The target was a bacterial VRR-NUC domain-containing protein.

Target sequence: MTEQKIQKRILRFLKDIGAYPAKIVTGNRAGIPDILACVNGRFVAIEVKVPGKEATKLQDLHLQRIKEAGGVAFVAHGADEVREALMKAGLI

Starting binder sequence: MIYHKEGKTSKGEMLDLSVKLLNEKVYVDTDPAGESPSWVEFNDSSEALEFVKKKFPNEDVILGGVPVEEFFNLPYEEMVKVFRSQ

Folding the sequences together gives this model.
Amino acid sequence: MTEQKIQKRILRFLKDIGAYPAKIVTGNRAGIPDILACVNGRFVAIEVKVPGKEATKLQDLHLQRIKEAGGVAFVAHGADEVREALMKAGLI
Amino acid sequence: MIYHKEGKTSKGEMLDLSVKLLNEKVYVDTDPAGESPSWVEFNDSSEALEFVKKKFPNEDVILGGVPVEEFFNLPYEEMVKVFRSQ
Repeated sequence: MTEQKIQKRILRFLKDIGAYPAKIVTGNRAGIPDILACVNGRFVAIEVKVPGKEATKLQDLHLQRIKEAGGVAFVAHGADEVREALMKAGLI
Repeated sequence: MIYHKEGKTSKGEMLDLSVKLLNEKVYVDTDPAGESPSWVEFNDSSEALEFVKKKFPNEDVILGGVPVEEFFNLPYEEMVKVFRSQ
């Protein structure tokens, strides 16, 4: 399963739960997360990877800085991991 | 509350299958990466099982760690527990 297909499944899940998601496709920002979303008023950022792959150091830095700013940020390999992370954050 | 799981094979491979539980109804999506919503609503879980088996006739389909045949034989509240026990 491709990373792009996983991104589409995550976007569909986010829309289904009433979130406001956006896929980030602009080329002038190195290492920003693939998906940003507003979930119950909270800034959420998701780096999408195929199973077995991890975020790069630059991607991890962005995720950490988002967390330090009060957002929810994580790596996900599918919609189930997104759901689990949002539940742990109390957003659903 | 929405309870949602992605379908997998017995080997752990992800299928083009998502199931959600909402308002005591079962919804099945066999194109979860598609451009448009493709949820099919079922009031009868035996019909949901037939729908999944028709799409994946040669697969051992697993939902929330439970074979799909056993899962759809559960009462709704037990289905929720399976999805929540992750």

All structures and binding outcomes described here were predicted by computation, and none was measured experimentally.

The first mutant combined K5R and S36E, and predicted binding was improved. Binder R5, in the first strand, packed against target R83, where the lysine had offered only a nearby like charge. Loop residue E36 preserved the serine's backbone hydrogen bond to target R12. The added packing may have helped, although neither replacement was tested alone. Both were carried forward.

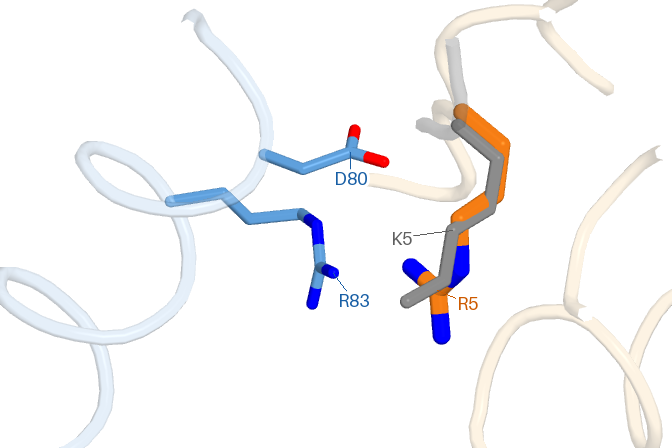
K5R beside target D80 and R83, with the old side chain gray, the new one orange and target residues blue. Throughout, dashed lines are the polar contacts of just the one model drawn; only those that persist from model to model count as bonds in the text.

S18G, in the second strand, was predicted to be severely damaging. The serine had only grazed target R9, yet the mutant could not be placed confidently on the target. Glycine may have made the strand too flexible.

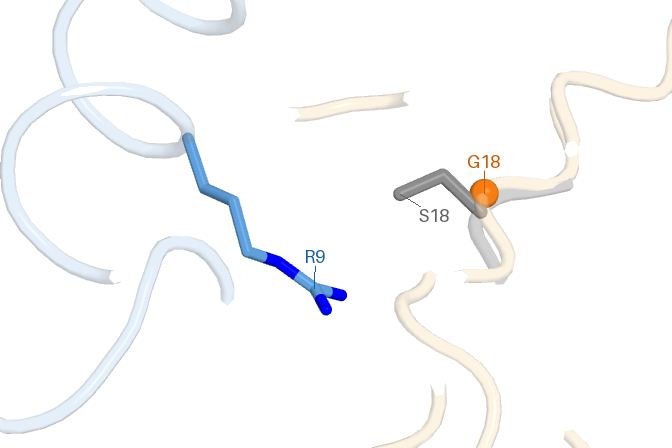
S18G near target R9.

With W39F, predicted binding was reduced. Both aromatic residues made only marginal contact from this loop with target R12 and D16, so the contacts did not explain the loss. Phenylalanine does, however, lack the ring NH through which tryptophan had hydrogen-bonded to target D16 in the starting design.

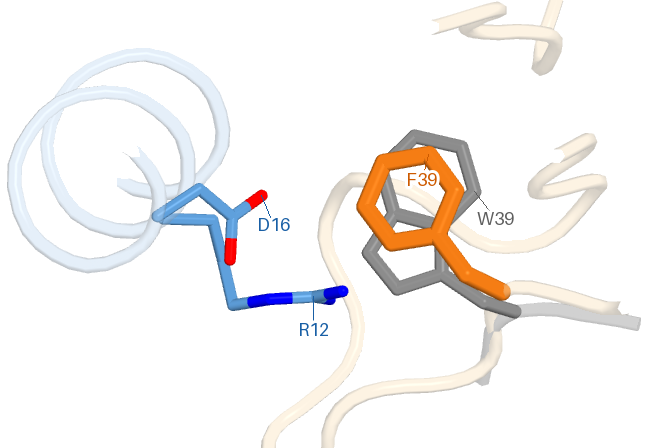
W39F with target R12 and D16.

L15W sharply reduced predicted binding. The leucine's backbone had hydrogen-bonded to target R9, whereas the mutant had no reliable binding arrangement. The bulkier ring may have displaced this loop.

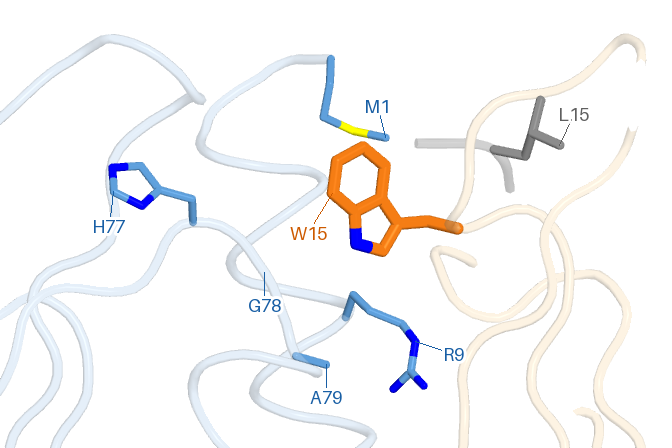
L15W among target M1, R9, H77, G78 and A79.

Pairing E6Y with P32K was predicted to be highly damaging. Binder E6, in the first strand, had formed a salt bridge with target R9, packed against G78, A79 and D80, and hydrogen-bonded to the backbone of the latter two. Binder P32 had packed on target R9 and bonded through its backbone to R12. No dependable complex emerged, and losing either the carboxylate or the rigid proline could have been responsible.

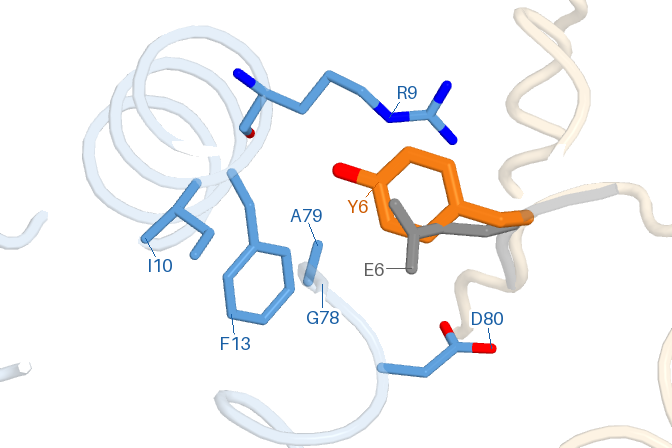
E6Y overlaid on the earlier complex, with target R9, I10, F13, G78, A79 and D80.

For I2L, E6I and L17I together, predicted binding was greatly reduced. Binder I2 and L17 had only brushed target I17 and R9, respectively, and the mutant's placement was uncertain. Isoleucine cannot reproduce the salt bridge or side-chain hydrogen bonds of E6, making that replacement a plausible but unproven cause.

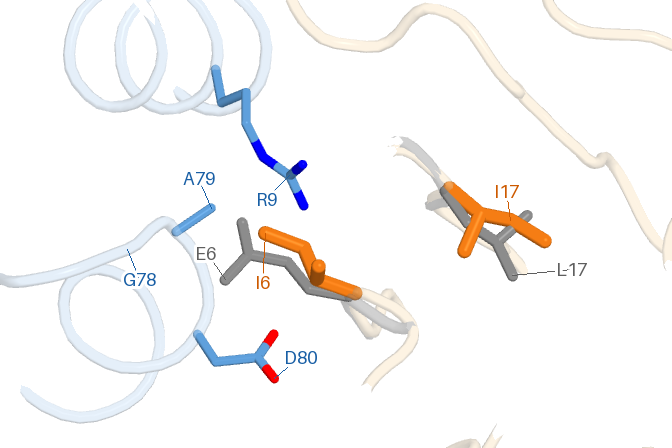
E6I and L17I overlaid on the earlier complex, with target R9, G78, A79 and D80.

The mutant carrying L17I and P32G also showed a steep fall in predicted binding. No credible complex was obtained, even with binder E6 intact. Glycine removed the ring that had rested on target R9 and may have loosened the loop around R12, though L17I could also have contributed.

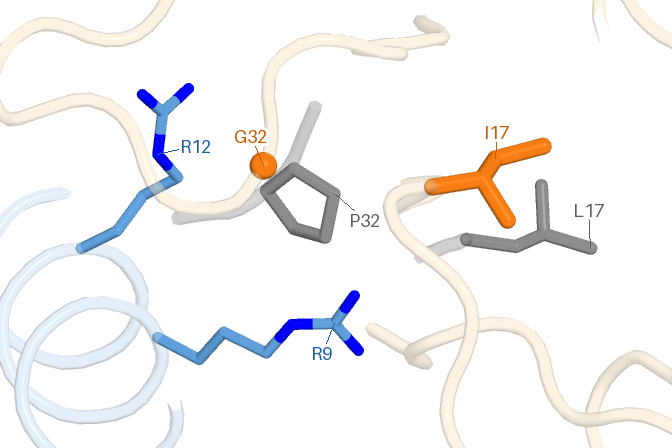
P32G and L17I with target R9 and R12.

P37D with S38E was predicted to be strongly damaging. Both original loop residues lay at the fringe of target R12, and the mutant found no convincing position. Acids might seem suited to a nearby arginine, but the loop's shape may have mattered more than added charge.

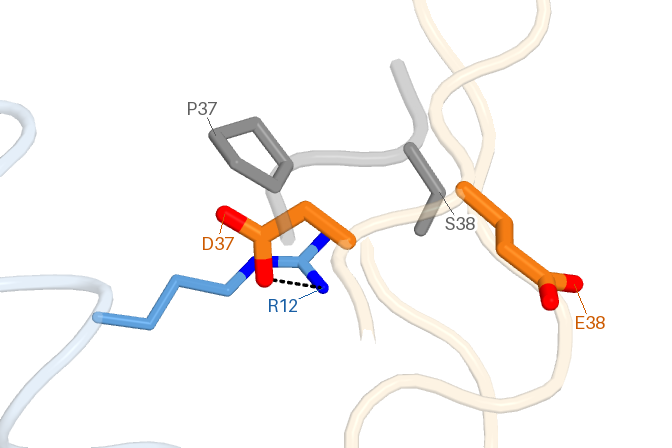
P37D and S38E near target R12.

Combining E6M, G34R and E35R greatly reduced predicted binding, leaving the complex poorly defined. Methionine could not supply the salt bridge of binder E6. Binder G34 had bonded through its backbone to target R12, and E35 had skimmed target K8, so the new arginines may also have been repelled by this basic helix.

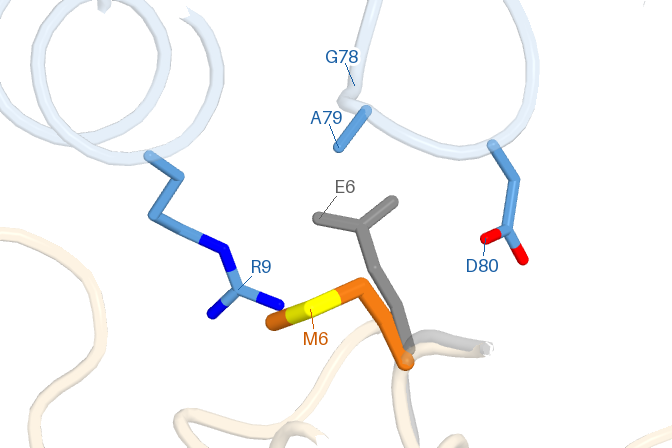
E6M overlaid on the earlier complex, with target R9, G78, A79 and D80.

D16Y, A33E and S38Q were jointly predicted to be damaging. Binder Y16 gave up the aspartate's salt bridges to target K5 and R9, instead packing on M1 and K5 and hydrogen-bonding to K5. Binder E33 exchanged packing on target K5 and R9 for a salt bridge to K5 and a backbone hydrogen bond to K8, while Q38 made no lasting contact.

Elsewhere, binder S18, E36 and W39 gained polar contacts with target R9, K15 and D16, respectively. Binder E6, however, lost its packing on target G78 and its hydrogen bonds to the backbone of A79 and D80. The new contacts apparently did not compensate for those surrendered.

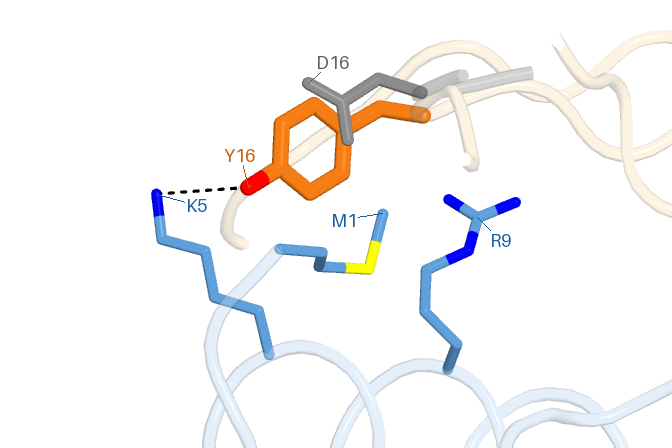
D16Y with target M1, K5 and R9.

Under D29W and G34E, predicted binding was markedly reduced. Binder D29, in the third strand, had formed a salt bridge with target R12, which the G34 backbone also engaged. The mutant lacked a trustworthy placement, perhaps because tryptophan removed the charge or because the loop needed glycine's conformational freedom.

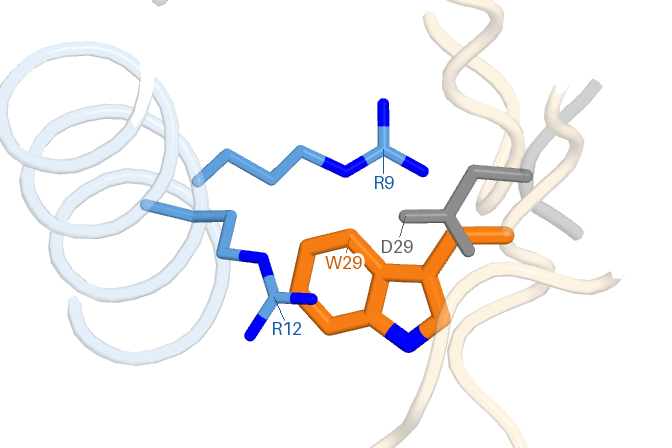
D29W with target R9 and R12.

E6H with E35Y was predicted to be very damaging, and the binding arrangement was unresolved. Binder E35 had only slight contact with target K8, whereas histidine removed the E6 carboxylate linking target R9 to the A79–D80 backbone. This was consistent with a need for glutamate there, although E6 was never replaced alone.

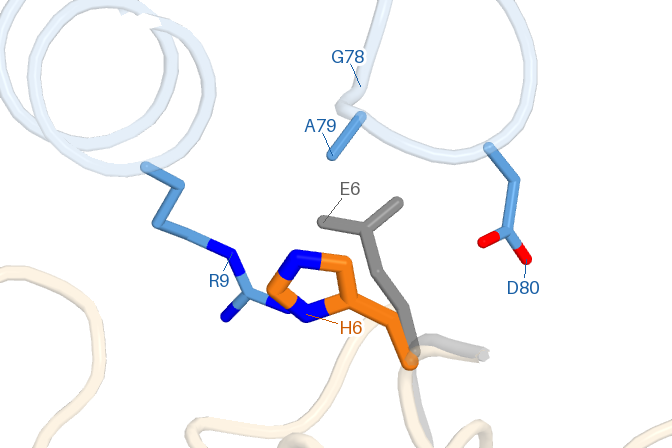
E6H overlaid on the earlier complex, with target R9, G78, A79 and D80.

M14L was predicted to be advantageous and became part of the best design so far. In this loop, methionine had packed on target M1 and I6, while leucine touched only M1. Binder A33 also lost its packing on target R9. The contacts therefore did not explain the gain, though the less flexible leucine may have steadied the loop.

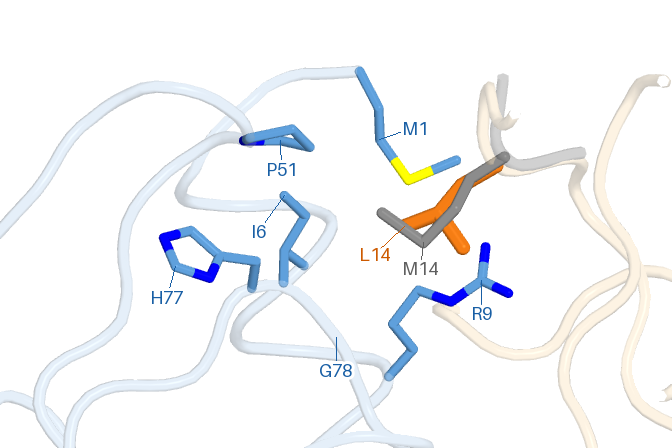
M14L among target M1, I6, R9, P51, H77 and G78.

H4F, T9S and S18T were predicted to be tolerated, leaving the outcome about unchanged. In the first strand, F4 preserved the histidine's packing on target F13 and backbone hydrogen bond to R83, and added packing on A79 and R83. Binder position 9 stayed clear of the target, and T18, like serine, only grazed target R9. This mutant was not retained.

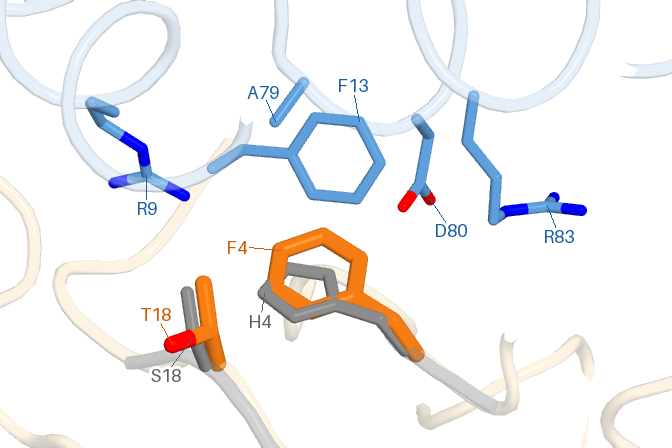
H4F and S18T with target R9, F13, A79, D80 and R83.

When H4F was accompanied by D31N and V40E, predicted binding was improved, and all three were kept. Binder F4 again covered target F13, A79 and R83, a patch whose nonpolar carbons suit a phenyl ring. Loop residue N31 maintained the backbone hydrogen bond to target R12, and position 40, in the fourth strand, made no steady contact before or after. Since the same F4 packing had brought no net gain with other partners, it could not be given sole credit.

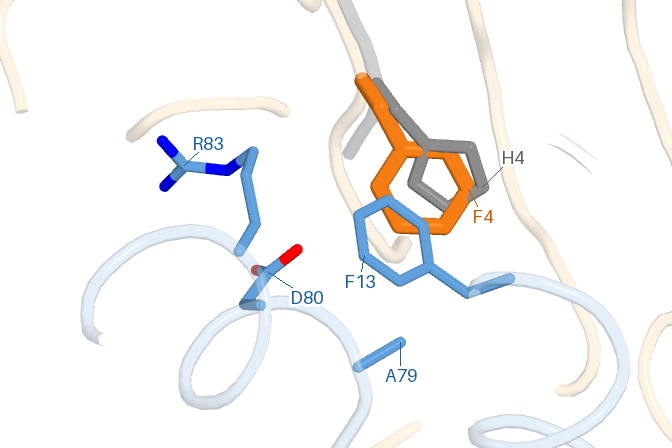
H4F with target F13, A79, D80 and R83.

E35N reduced predicted binding. The glutamate had lightly touched target R12, whereas asparagine made no persistent contact. Losing a negative charge near the basic helix may have weakened longer-range attraction.

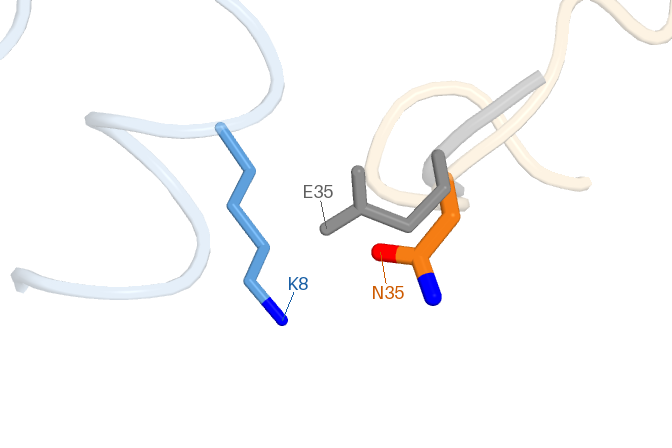
E35N near target K8.

D16I with L17Y was predicted to be severely damaging, and no reliable complex was modelled. Isoleucine could not maintain the salt bridges from binder D16 to target K5 and R9, while tyrosine added bulk where leucine had just reached R9. Their effects could not be separated.

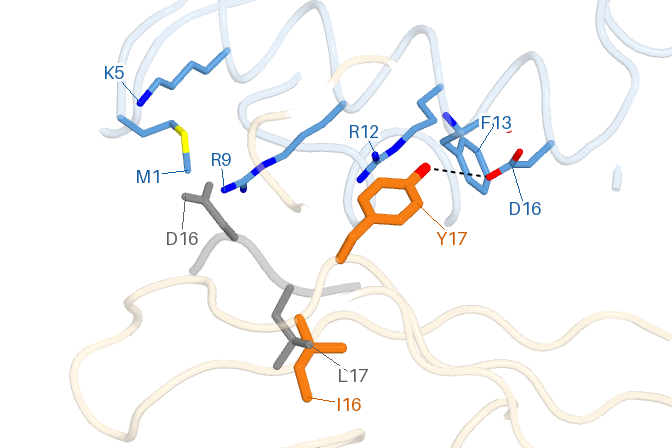
L17Y and D16I with target M1, K5, R9, R12, F13 and D16.

The best design overall carried H4F, K5R, M14L, D31N, S36E and V40E. Its interface was modelled with confidence, and its predicted binding was greatly improved over the start.

Final binder sequence: MIYFREGKTSKGELLDLSVKLLNEKVYVDTNPAGEEPSWEEFNDSSEALEFVKKKFPNEDVILGGVPVEEFFNLPYEEMVKVFRSQ

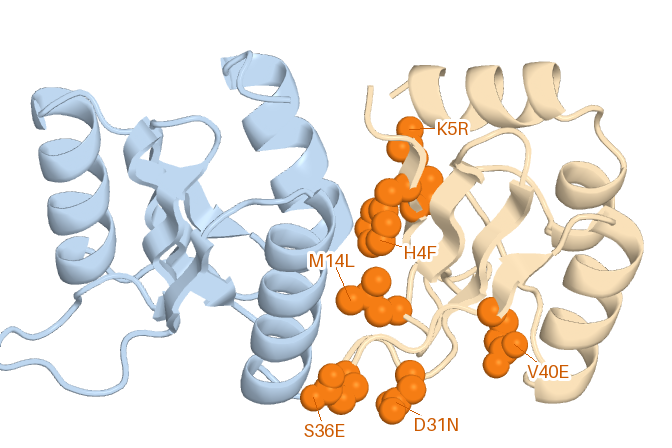
The final complex, with the target pale blue, the binder pale orange and side chains that differ from the start as orange spheres.

Taken together, the predictions favored acidic binder residues facing the target's basic helix: E6 against R9, D16 against K5 and R9, and D29 against R12, with E35 nearby. Binder E6 also reached the target backbone at A79 and D80. The binder's backbone engaged target R9 at position 15 and R12 at positions 31, 32, 34 and 36, suggesting that loop shape mattered alongside charge. Binder K20 and W39 supplied a positive charge and a hydrogen-bond donor for target D16.

Around this polar network, the favored design placed nonpolar I2 against target F13, I17 and I92, aromatic F4 against F13, A79 and R83, the long R5 side chain along R83, and small A33 against K5. Leucine was preferred to methionine at binder position 14 and to tryptophan at 15. The predictions argued against glycine at binder position 18, phenylalanine at 39 and asparagine at 35. They also disfavored mutants that removed the acids at 6, 16 or 29 or altered L17, P32, G34, P37 or S38, although that evidence came only from combined replacements.